Q: The target is a periplasmic protein from Snodgrassella: MKSFTRVVTLAALSSLSMAAFAAPATEVPTAVMTETVVVQEHAPVKGWVNTHSILPQLNLSTQQKALVQKIDHQYASQRPLMSNENRQTLSNLQQLRRNLVTGKRFDDAKAKNMIAQEQQIWAQQQQARADYDFLQLKREHDIYQILTPKQQQQYWHLRQQQKLLR

The starting design is a 75-residue minibinder: MTIEEKRRAYLEKLEKELDKEIAKLTKQINKLEKKYGGSTDLLIYNEKDYIEYVDLLEKRAHASFALDDVIKALM

Predicted starting complex, target first:
């Protein structure tokens, strides 16, 4: 589990899209982070697929377009943004962490409580990410099933091309 | 500046940029939803707006995941 989390963290830093980060964020990065950011500076990270950038290229029929829209409506993505309350809690915990380290006496109970609160927030975010990924996978499956065999071949070709570029 | 200080400055800049992008995407998403009375039921029948809407939702979700990872790395 933790090794998967570390891989996702590196992939997420590599997955920053060009649209999200037009400004150069590379002025001060560490050597390792600089190399990672430079590799992905103008492309999304591999492993994320935007099916709606692919579907317009498949010459979908009017009936197929209606079915895709119905499928997407059924699987409308949840908003995975961390709540403002949780975001504020994490900010407060950063300050508490500094105070725990710099204080003359280490407060065991505060430290344990801080760690537990942080772990709970990350567990919530990890679950939200898993739920989103599940729904996107199921959406992709249902869309794939309405395609003709020729469209399915083209879909996988474009998807692999997009994944390699991203 | 140390390697760790450069890493932290970079991540803090990324955090700010991700916050800006999420806010921009949210504004665009809200504009489309408001155009259709706050519901997507009618939005799905306008192909151009629907494609844009789904694209915006996916970009915001990915930006939100990246922001979580940046915040975690700064903790």
């Amino acid at each position: 589990m933790k090794s998967f989390t570390r891989v996702v963290t590196l992939a997420a830093l590599s997955s920053l899209s060009m649209a999200a980060f037009a400004a150069p964020a590379t002025e001060v990065p560490t050597a390792v982070m600089t190399e990672t950011v430079v590799v992905q500076e103008h492309a999304p990270v591999k492993g994320w697929v935007n099916t709606h950038s692919i579907l317009p290229q498949l010459n979908l029929s009017t009936q197929q377009k209606a079915l895709v829209q119905k499928i997407d409506h059924q699987y409308a993505s949840q908003r995975p943004l961390m709540s403002n309350e949780n975001r504020q809690t994490l900010s407060n915990l950063q300050q508490l962490r500094r105070n725990l380290v710099t204080g003359k006496r280490f407060d065991d109970a505060k430290a344990k409580n801080m760690i537990a609160q942080e772990q709970q927030i990350w567990a919530q975010q990890q679950q939200a990410r898993a739920d989103y990924d599940f729904l996107q996978l199921k959406r992709e499956h249902d869309i794939y099933q309405i395609l003709t065999p020729k469209q399915q071949q083209q879909y996988w070709h474009l998807r692999q091309q997009q994944k390699l570029l991203r | 500046m140390t390697i760790e200080e450069k890493r932290r400055a970079y991540l803090e800049k990324l955090e700010k940029e991700l916050d800006k992008e999420i806010a921009k995407l949210t504004k665009q998403i809200n504009k489309l939803e408001k155009k259709y009375g706050g519901s997507t039921d009618l939005l799905i029948y306008n192909e151009k707006d629907y494609i844009e809407y789904v694209d915006l939702l996916e970009k915001r979700a990915h930006a939100s995941f990246a922001l979580d990872d940046v915040i975690k790395a700064l903790m």

Where do they meet?

A: All structures and outcomes here are computed, not measured. The binder's third helix runs along a largely helical site, from target His52 and Asp72, past the Arg79–Leu81 loop, to Trp122, Arg129 and Tyr132. Its second helix meets target Gln69 and His73, and its first forms salt bridges with target Arg87. Each variant mutates the template, meaning the best binder so far, and is compared with it.

Q: What does Asp55→Trp do?

A: Asp55, in the third helix, has no stable contact with the target. The variant comes out level in the prediction. Tryptophan rests against target Asn50, apparently to little benefit, so the template stays.

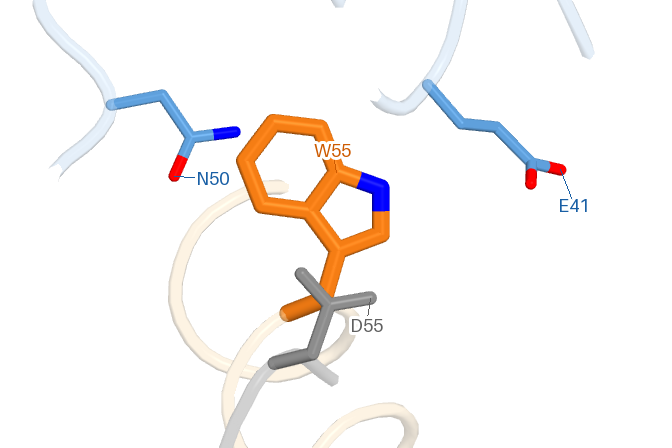
Asp55→Trp near target Glu41 and Asn50, with the old side chain gray, the new one orange and target residues blue. These views use one predicted model apiece and draw its polar contacts as dashes; the description keeps to bonds found in a majority of the models.

Q: How about Glu58→Gln/Arg60→Glu?

A: On the same helix, Glu58 grazes target Val49, Tyr132 and Gln136, while Arg60 sits near another positive charge, target Arg79. This pair comes out ahead in the prediction and becomes the template. Glu60 forms a salt bridge with target Arg79 and lies against Leu81, and binder Ile29 and Leu57 also settle onto that arginine. Gln58 makes only glancing contacts. Relieving charge repulsion is the likely reason, though neither mutation is tested alone.

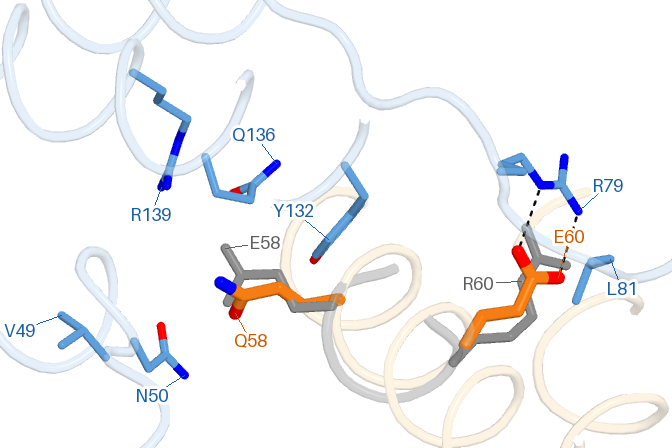
Glu58→Gln/Arg60→Glu with target Val49, Asn50, Arg79, Leu81, Tyr132, Gln136 and Arg139.

Q: And Tyr45→Lys?

A: Tyr45, in the second helix, has no regular target partner. The prediction hardly moves, and the template stands. Lysine finds no partner either, which probably explains why.

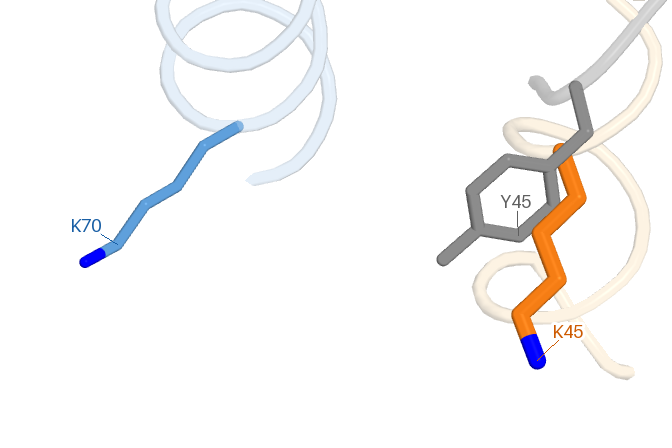
Tyr45→Lys with target Lys70.

Q: What happens with Lys24→Arg/Gln28→Met?

A: Neither first-helix residue engages the target consistently. The variant roughly ties with the template and is set aside. Its new side chains also stay out of the interface.

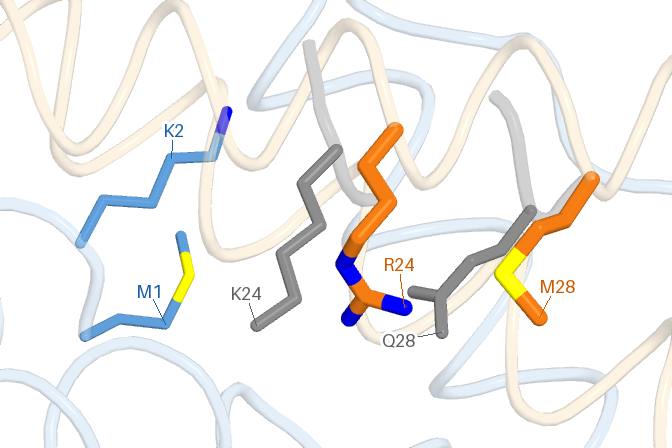
Lys24→Arg/Gln28→Met with target Met1 and Lys2.

Q: And with Lys24→Phe/Thr40→Val?

A: Lys24 lacks a lasting contact, and Thr40, in the second helix, brushes target His73. The result is about even, so neither mutation is kept. Val40 packs against that histidine, seemingly without adding much, and Phe24 gains no firm contact.

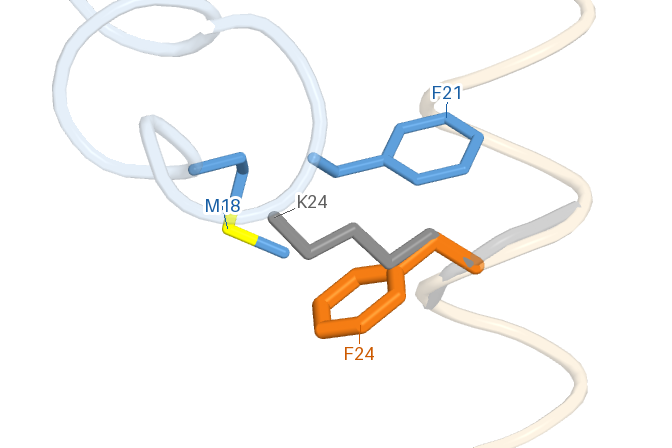
Lys24→Phe with target Met18 and Phe21, the old binder overlaid on the new pose.

Q: What does Ala61→Leu do?

A: Ala61, midway along the third helix, nestles against target Pro80 and Tyr132. The variant comes out far behind in the prediction. Leucine touches the same residues, but binder Ser64 loses its hold on target Pro80 and Leu81, and binder Ile29 leaves target Arg79. A new salt bridge from binder Asp68 to target Arg129 does not compensate. The larger side chain probably wedges the helix away from the loop.

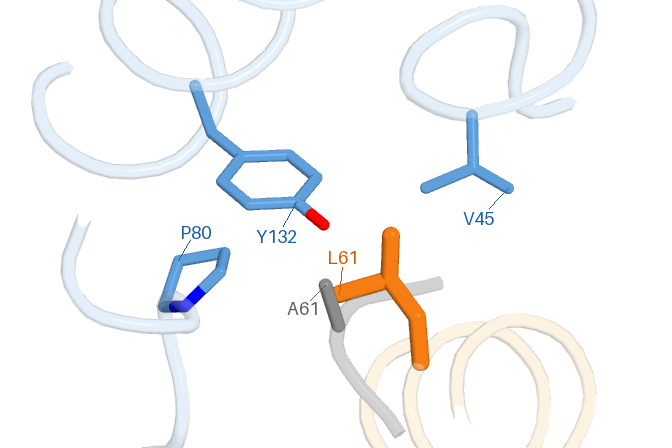
Ala61→Leu with target Val45, Pro80 and Tyr132.

Q: What about Glu60→Tyr?

A: Glu60 pairs with target Arg79 and touches Leu81. Tyrosine comes out level, so glutamate stays. The ring lies across target Arg79, Pro80 and Leu81. That packing may make up for the lost salt bridge, suggesting that avoiding a positive charge here matters more than supplying a negative one.

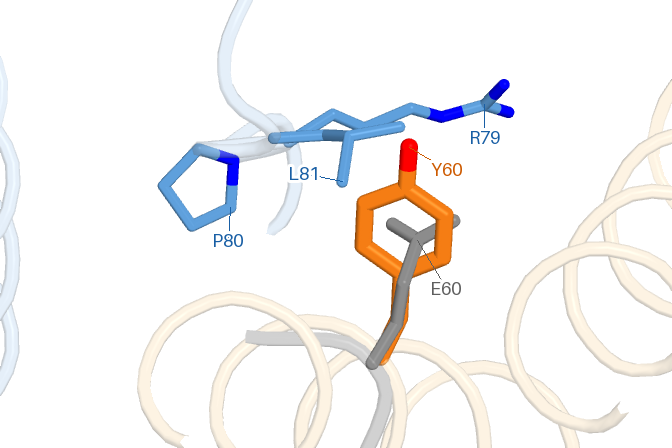
Glu60→Tyr with target Arg79, Pro80 and Leu81.

Q: How does Tyr50→Arg/Asp68→Ile fare?

A: These lie toward opposite ends of the third helix. Tyr50 touches target Gln69 and hydrogen-bonds to Asp72; Asp68 touches target Trp122 and hydrogen-bonds to Gln125. The prediction is about the same, and the template holds. Arg50 forms a salt bridge with target Asp72, while Ile68 gives up the hydrogen bond and adds contact with target Met82. A gain and a loss may be cancelling.

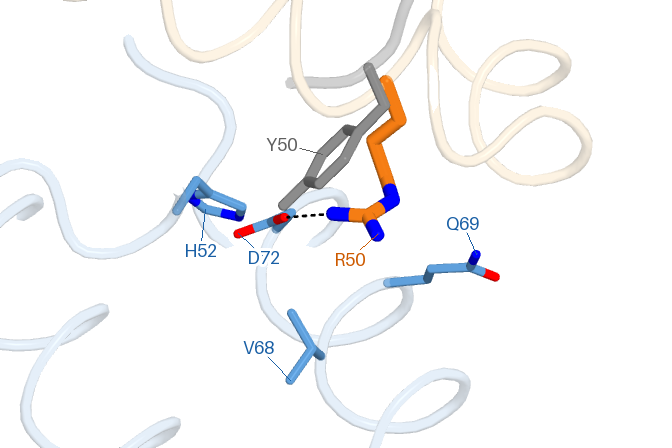
Tyr50→Arg with target His52, Val68, Gln69 and Asp72.

Q: And Asn30→Gln/Asp68→Leu?

A: Asn30, in the first helix, skims target Arg79, and Asp68 meets target Trp122 and Gln125. The prediction puts this variant behind. Gln30 has no stable contact, and Leu68 reaches target Met82 but cannot hydrogen-bond to Gln125. Losing that bond may cost something, but the isoleucine variant loses it too and stays level, so the cause is uncertain.

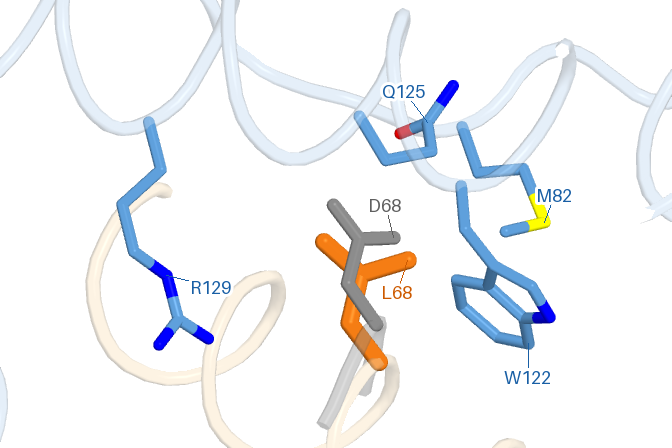
Asp68→Leu with target Met82, Trp122, Gln125 and Arg129.

Q: What comes of Ile44→Val/Phe65→Leu?

A: Ile44, in the second helix, contacts target His73 and makes a backbone hydrogen bond to Gln69. Phe65, in the third, sits among target Pro80, Arg129 and Tyr132. The pair comes out behind. Val44 loses the bond to target Gln69, and Leu65 no longer reaches target Tyr132. Both smaller side chains probably fill their spaces less well, though their effects cannot be separated.

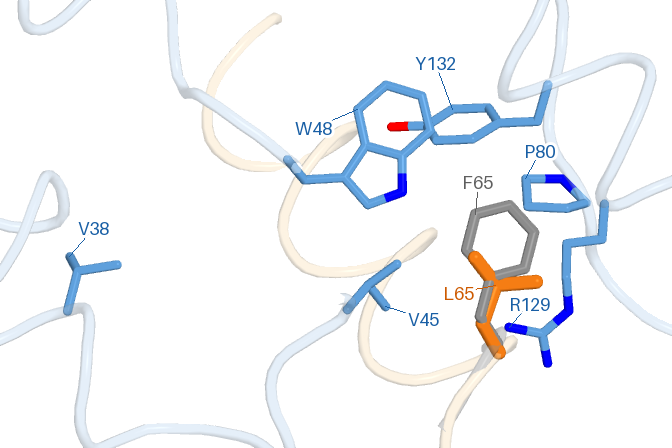
Phe65→Leu with target Val38, Val45, Trp48, Pro80, Arg129 and Tyr132.

Q: What about Arg7→Thr?

A: Arg7, early in the first helix, makes no persistent target contact. The variant draws level and is not adopted. Threonine is equally unengaged, so the position seems to matter little to the interface.

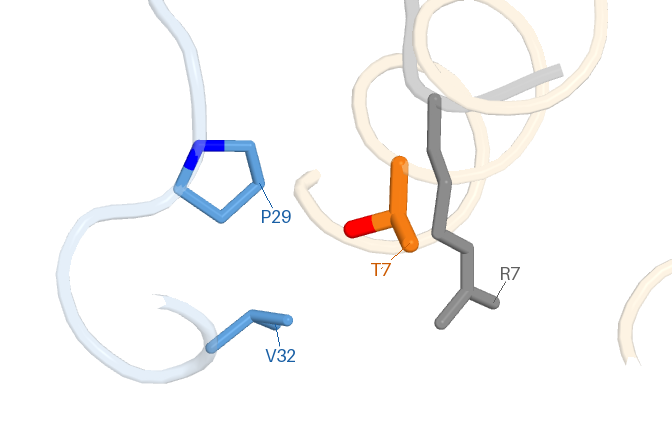
Arg7→Thr with target Pro29 and Val32.

Q: And Val54→Ala/Val70→Ile?

A: In the third helix, Val54 leans on target His52, while Val70 has no regular partner. Little changes in the prediction, and both valines stay. Ala54 still reaches the histidine, which may be why trimming is tolerated, and Ile70 remains outside the interface.

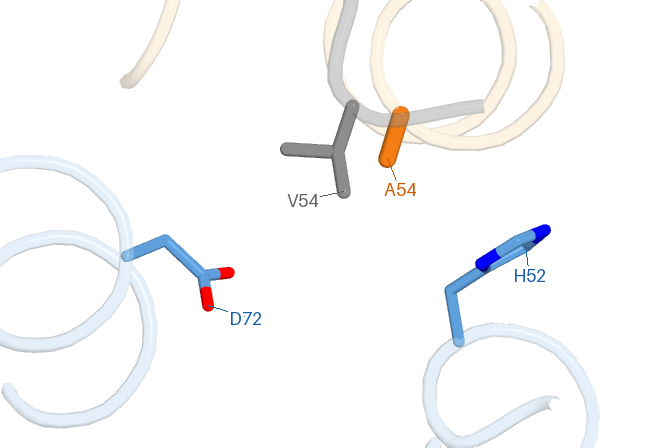
Val54→Ala with target His52 and Asp72.

Q: What does Ser64→Ala do?

A: Ser64 faces the target loop, hydrogen-bonding to the Pro80 backbone and touching Leu81. Alanine comes out even, leaving the template unchanged. It keeps the contact with target Leu81 without the hydrogen bond, so the hydroxyl appears dispensable.

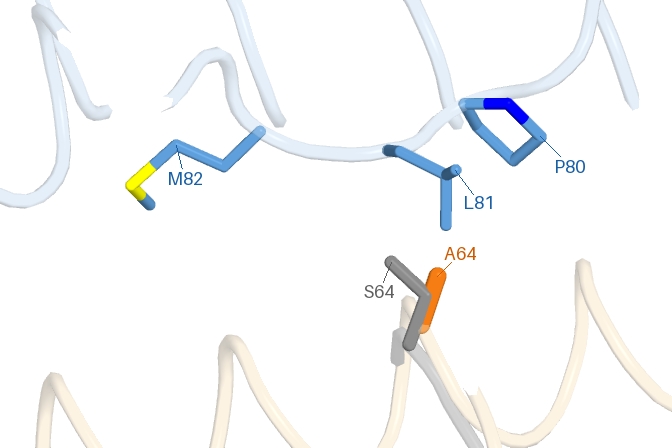
Ser64→Ala with target Pro80, Leu81 and Met82.

Q: How about His62→Leu?

A: His62, in the third helix, lies against target Val45 and Trp48, hydrogen-bonding to the latter. The variant is neither ahead nor behind, and histidine stays. Leucine merely grazes target Val45; the contacts do not explain why that loss is tolerated.

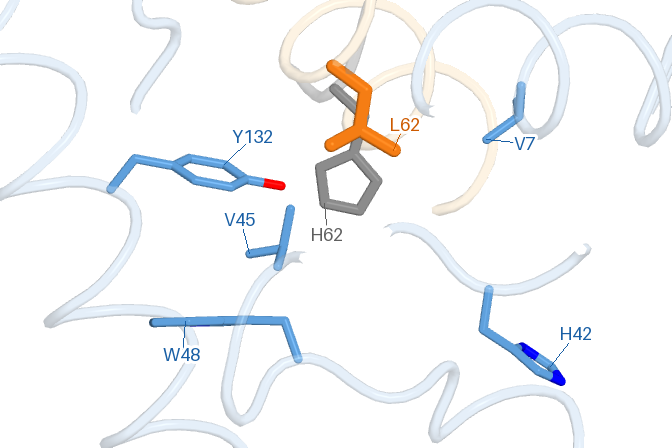
His62→Leu with target Val7, His42, Val45, Trp48 and Tyr132.

Q: And Asp41→Pro/Phe65→Met?

A: Asp41, in the second helix, hydrogen-bonds to target His73, and Phe65 fits against target Pro80, Arg129 and Tyr132. This variant falls far behind in the prediction. The binder adopts a different pose, with Pro41 on target Trp122 and Met65 on target Gln78, Arg79 and Leu81. Proline may disturb its helix, and removing the aromatic ring may remove an anchor; either or both could be responsible.

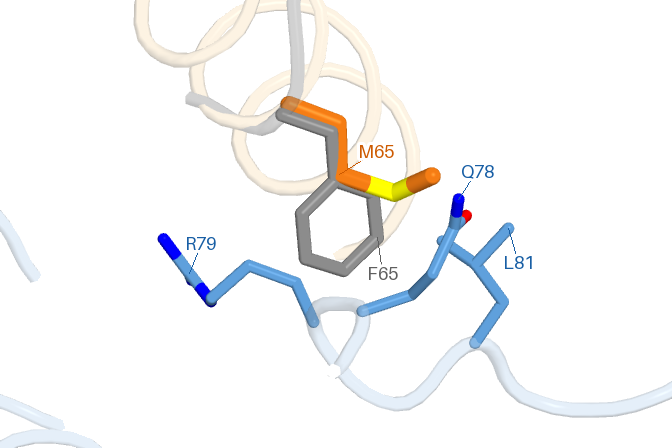
Phe65→Met with target Gln78, Arg79 and Leu81, the old binder overlaid on the new pose.

Q: What happens with Arg8→Thr?

A: Arg8, in the first helix, only just reaches target Gln94. The outcome is essentially a tie, and the template remains. Threonine loses that contact, which is presumably too slight to matter.

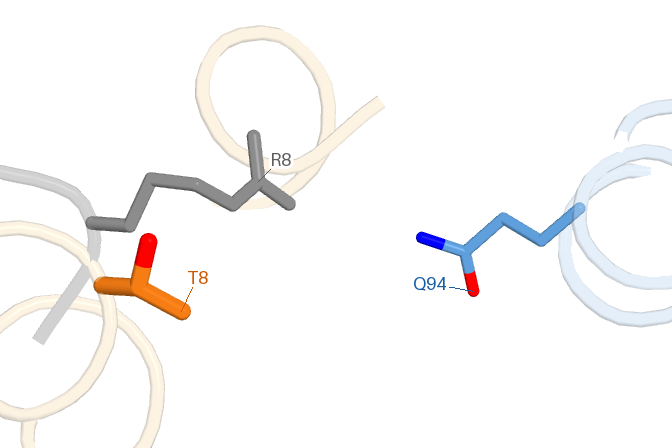
Arg8→Thr with target Gln94.

Q: How does Asp68→Thr/Ile71→Trp fare?

A: Late in the third helix, both touch target Trp122. Asp68 also bonds to target Gln125, and Ile71 meets target Arg87. The variant comes out behind. Thr68 adds target Met82 but lacks the hydrogen bond, while Trp71 trades target Trp122 for Leu90. Binder Met75 loses that leucine, and binder Glu15 loses its salt bridge to target Arg87. The bulky new ring may displace its neighbours, though Thr68 could share the blame.

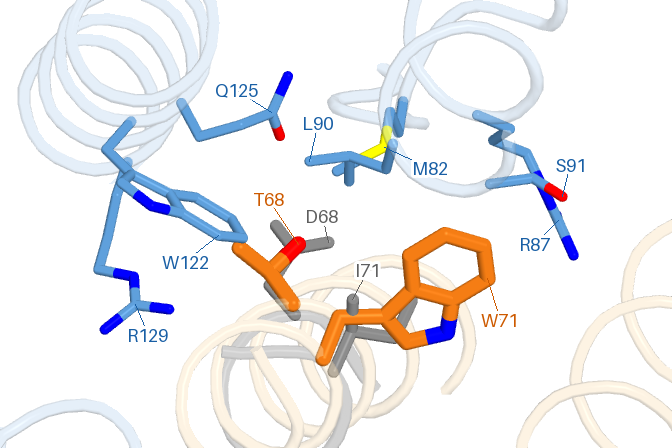
Asp68→Thr/Ile71→Trp with target Met82, Arg87, Leu90, Ser91, Trp122, Gln125 and Arg129.

Q: What about Ile44→Phe?

A: Ile44 rests on target His73, its backbone bonded to target Gln69. Phenylalanine comes out ahead in the prediction and is carried forward. It keeps both interactions and extends to target Asp72 and Ala76. Binder Asp41, Ile51 and Leu57 gain packing too, although binder Tyr50 loses its hydrogen bond to target Asp72. The broad ring probably covers this target helix more fully.

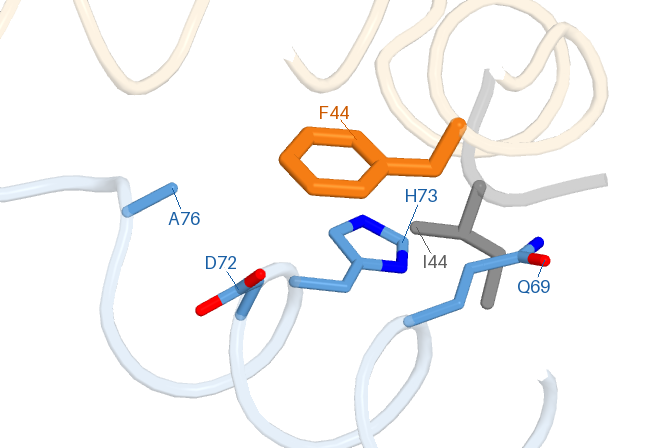
Ile44→Phe with target Gln69, Asp72, His73 and Ala76.

Q: Which design is best overall?

A: The one carrying Ile44→Phe/Glu58→Gln/Arg60→Glu comes out far ahead of the start, with a confidently predicted interface: MTIEEKRRAYLEKLEKELDKEIAKLTKQINKLEKKYGGSTDLLFYNEKDYIEYVDLLQKEAHASFALDDVIKALM

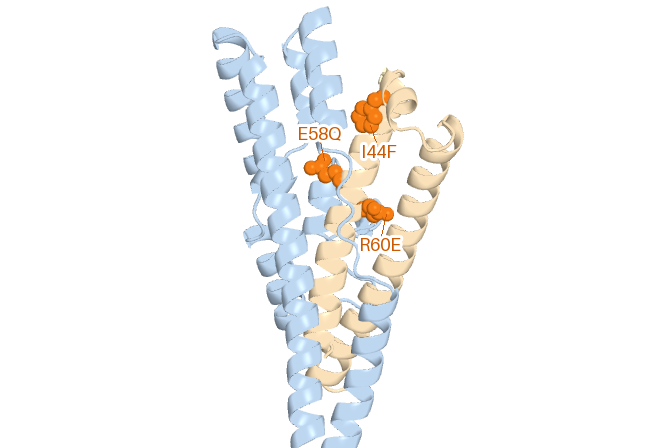
The final complex, with the target pale blue, the binder pale orange and side chains that differ from the start as orange spheres.

Q: What does this target want from a binder?

A: The predictions favor a broad hydrophobic side chain, phenylalanine, at binder position 44, against target Asp72, His73 and Ala76. At position 60, facing target Arg79, they favor glutamate or tyrosine, both seen alongside Gln58. Position 61 does better small, with alanine against target Pro80 and Tyr132.

Paired mutations suggest, less firmly, keeping Phe65 against target Pro80, Arg129 and Tyr132, and Asp68 and Ile71 beside target Trp122. The binder's acidic Glu15 and Asp19 pair with target Arg87, and its Asp69 with target Arg129, though these go untested. Positions 54, 62 and 64 tolerate the substitutions tried, and mutations outside the interface bring no predicted gain. The things to avoid are bulk at 61 and, more tentatively, positive charge at 60, proline at 41, tryptophan at 71, and smaller side chains at 44 and 65.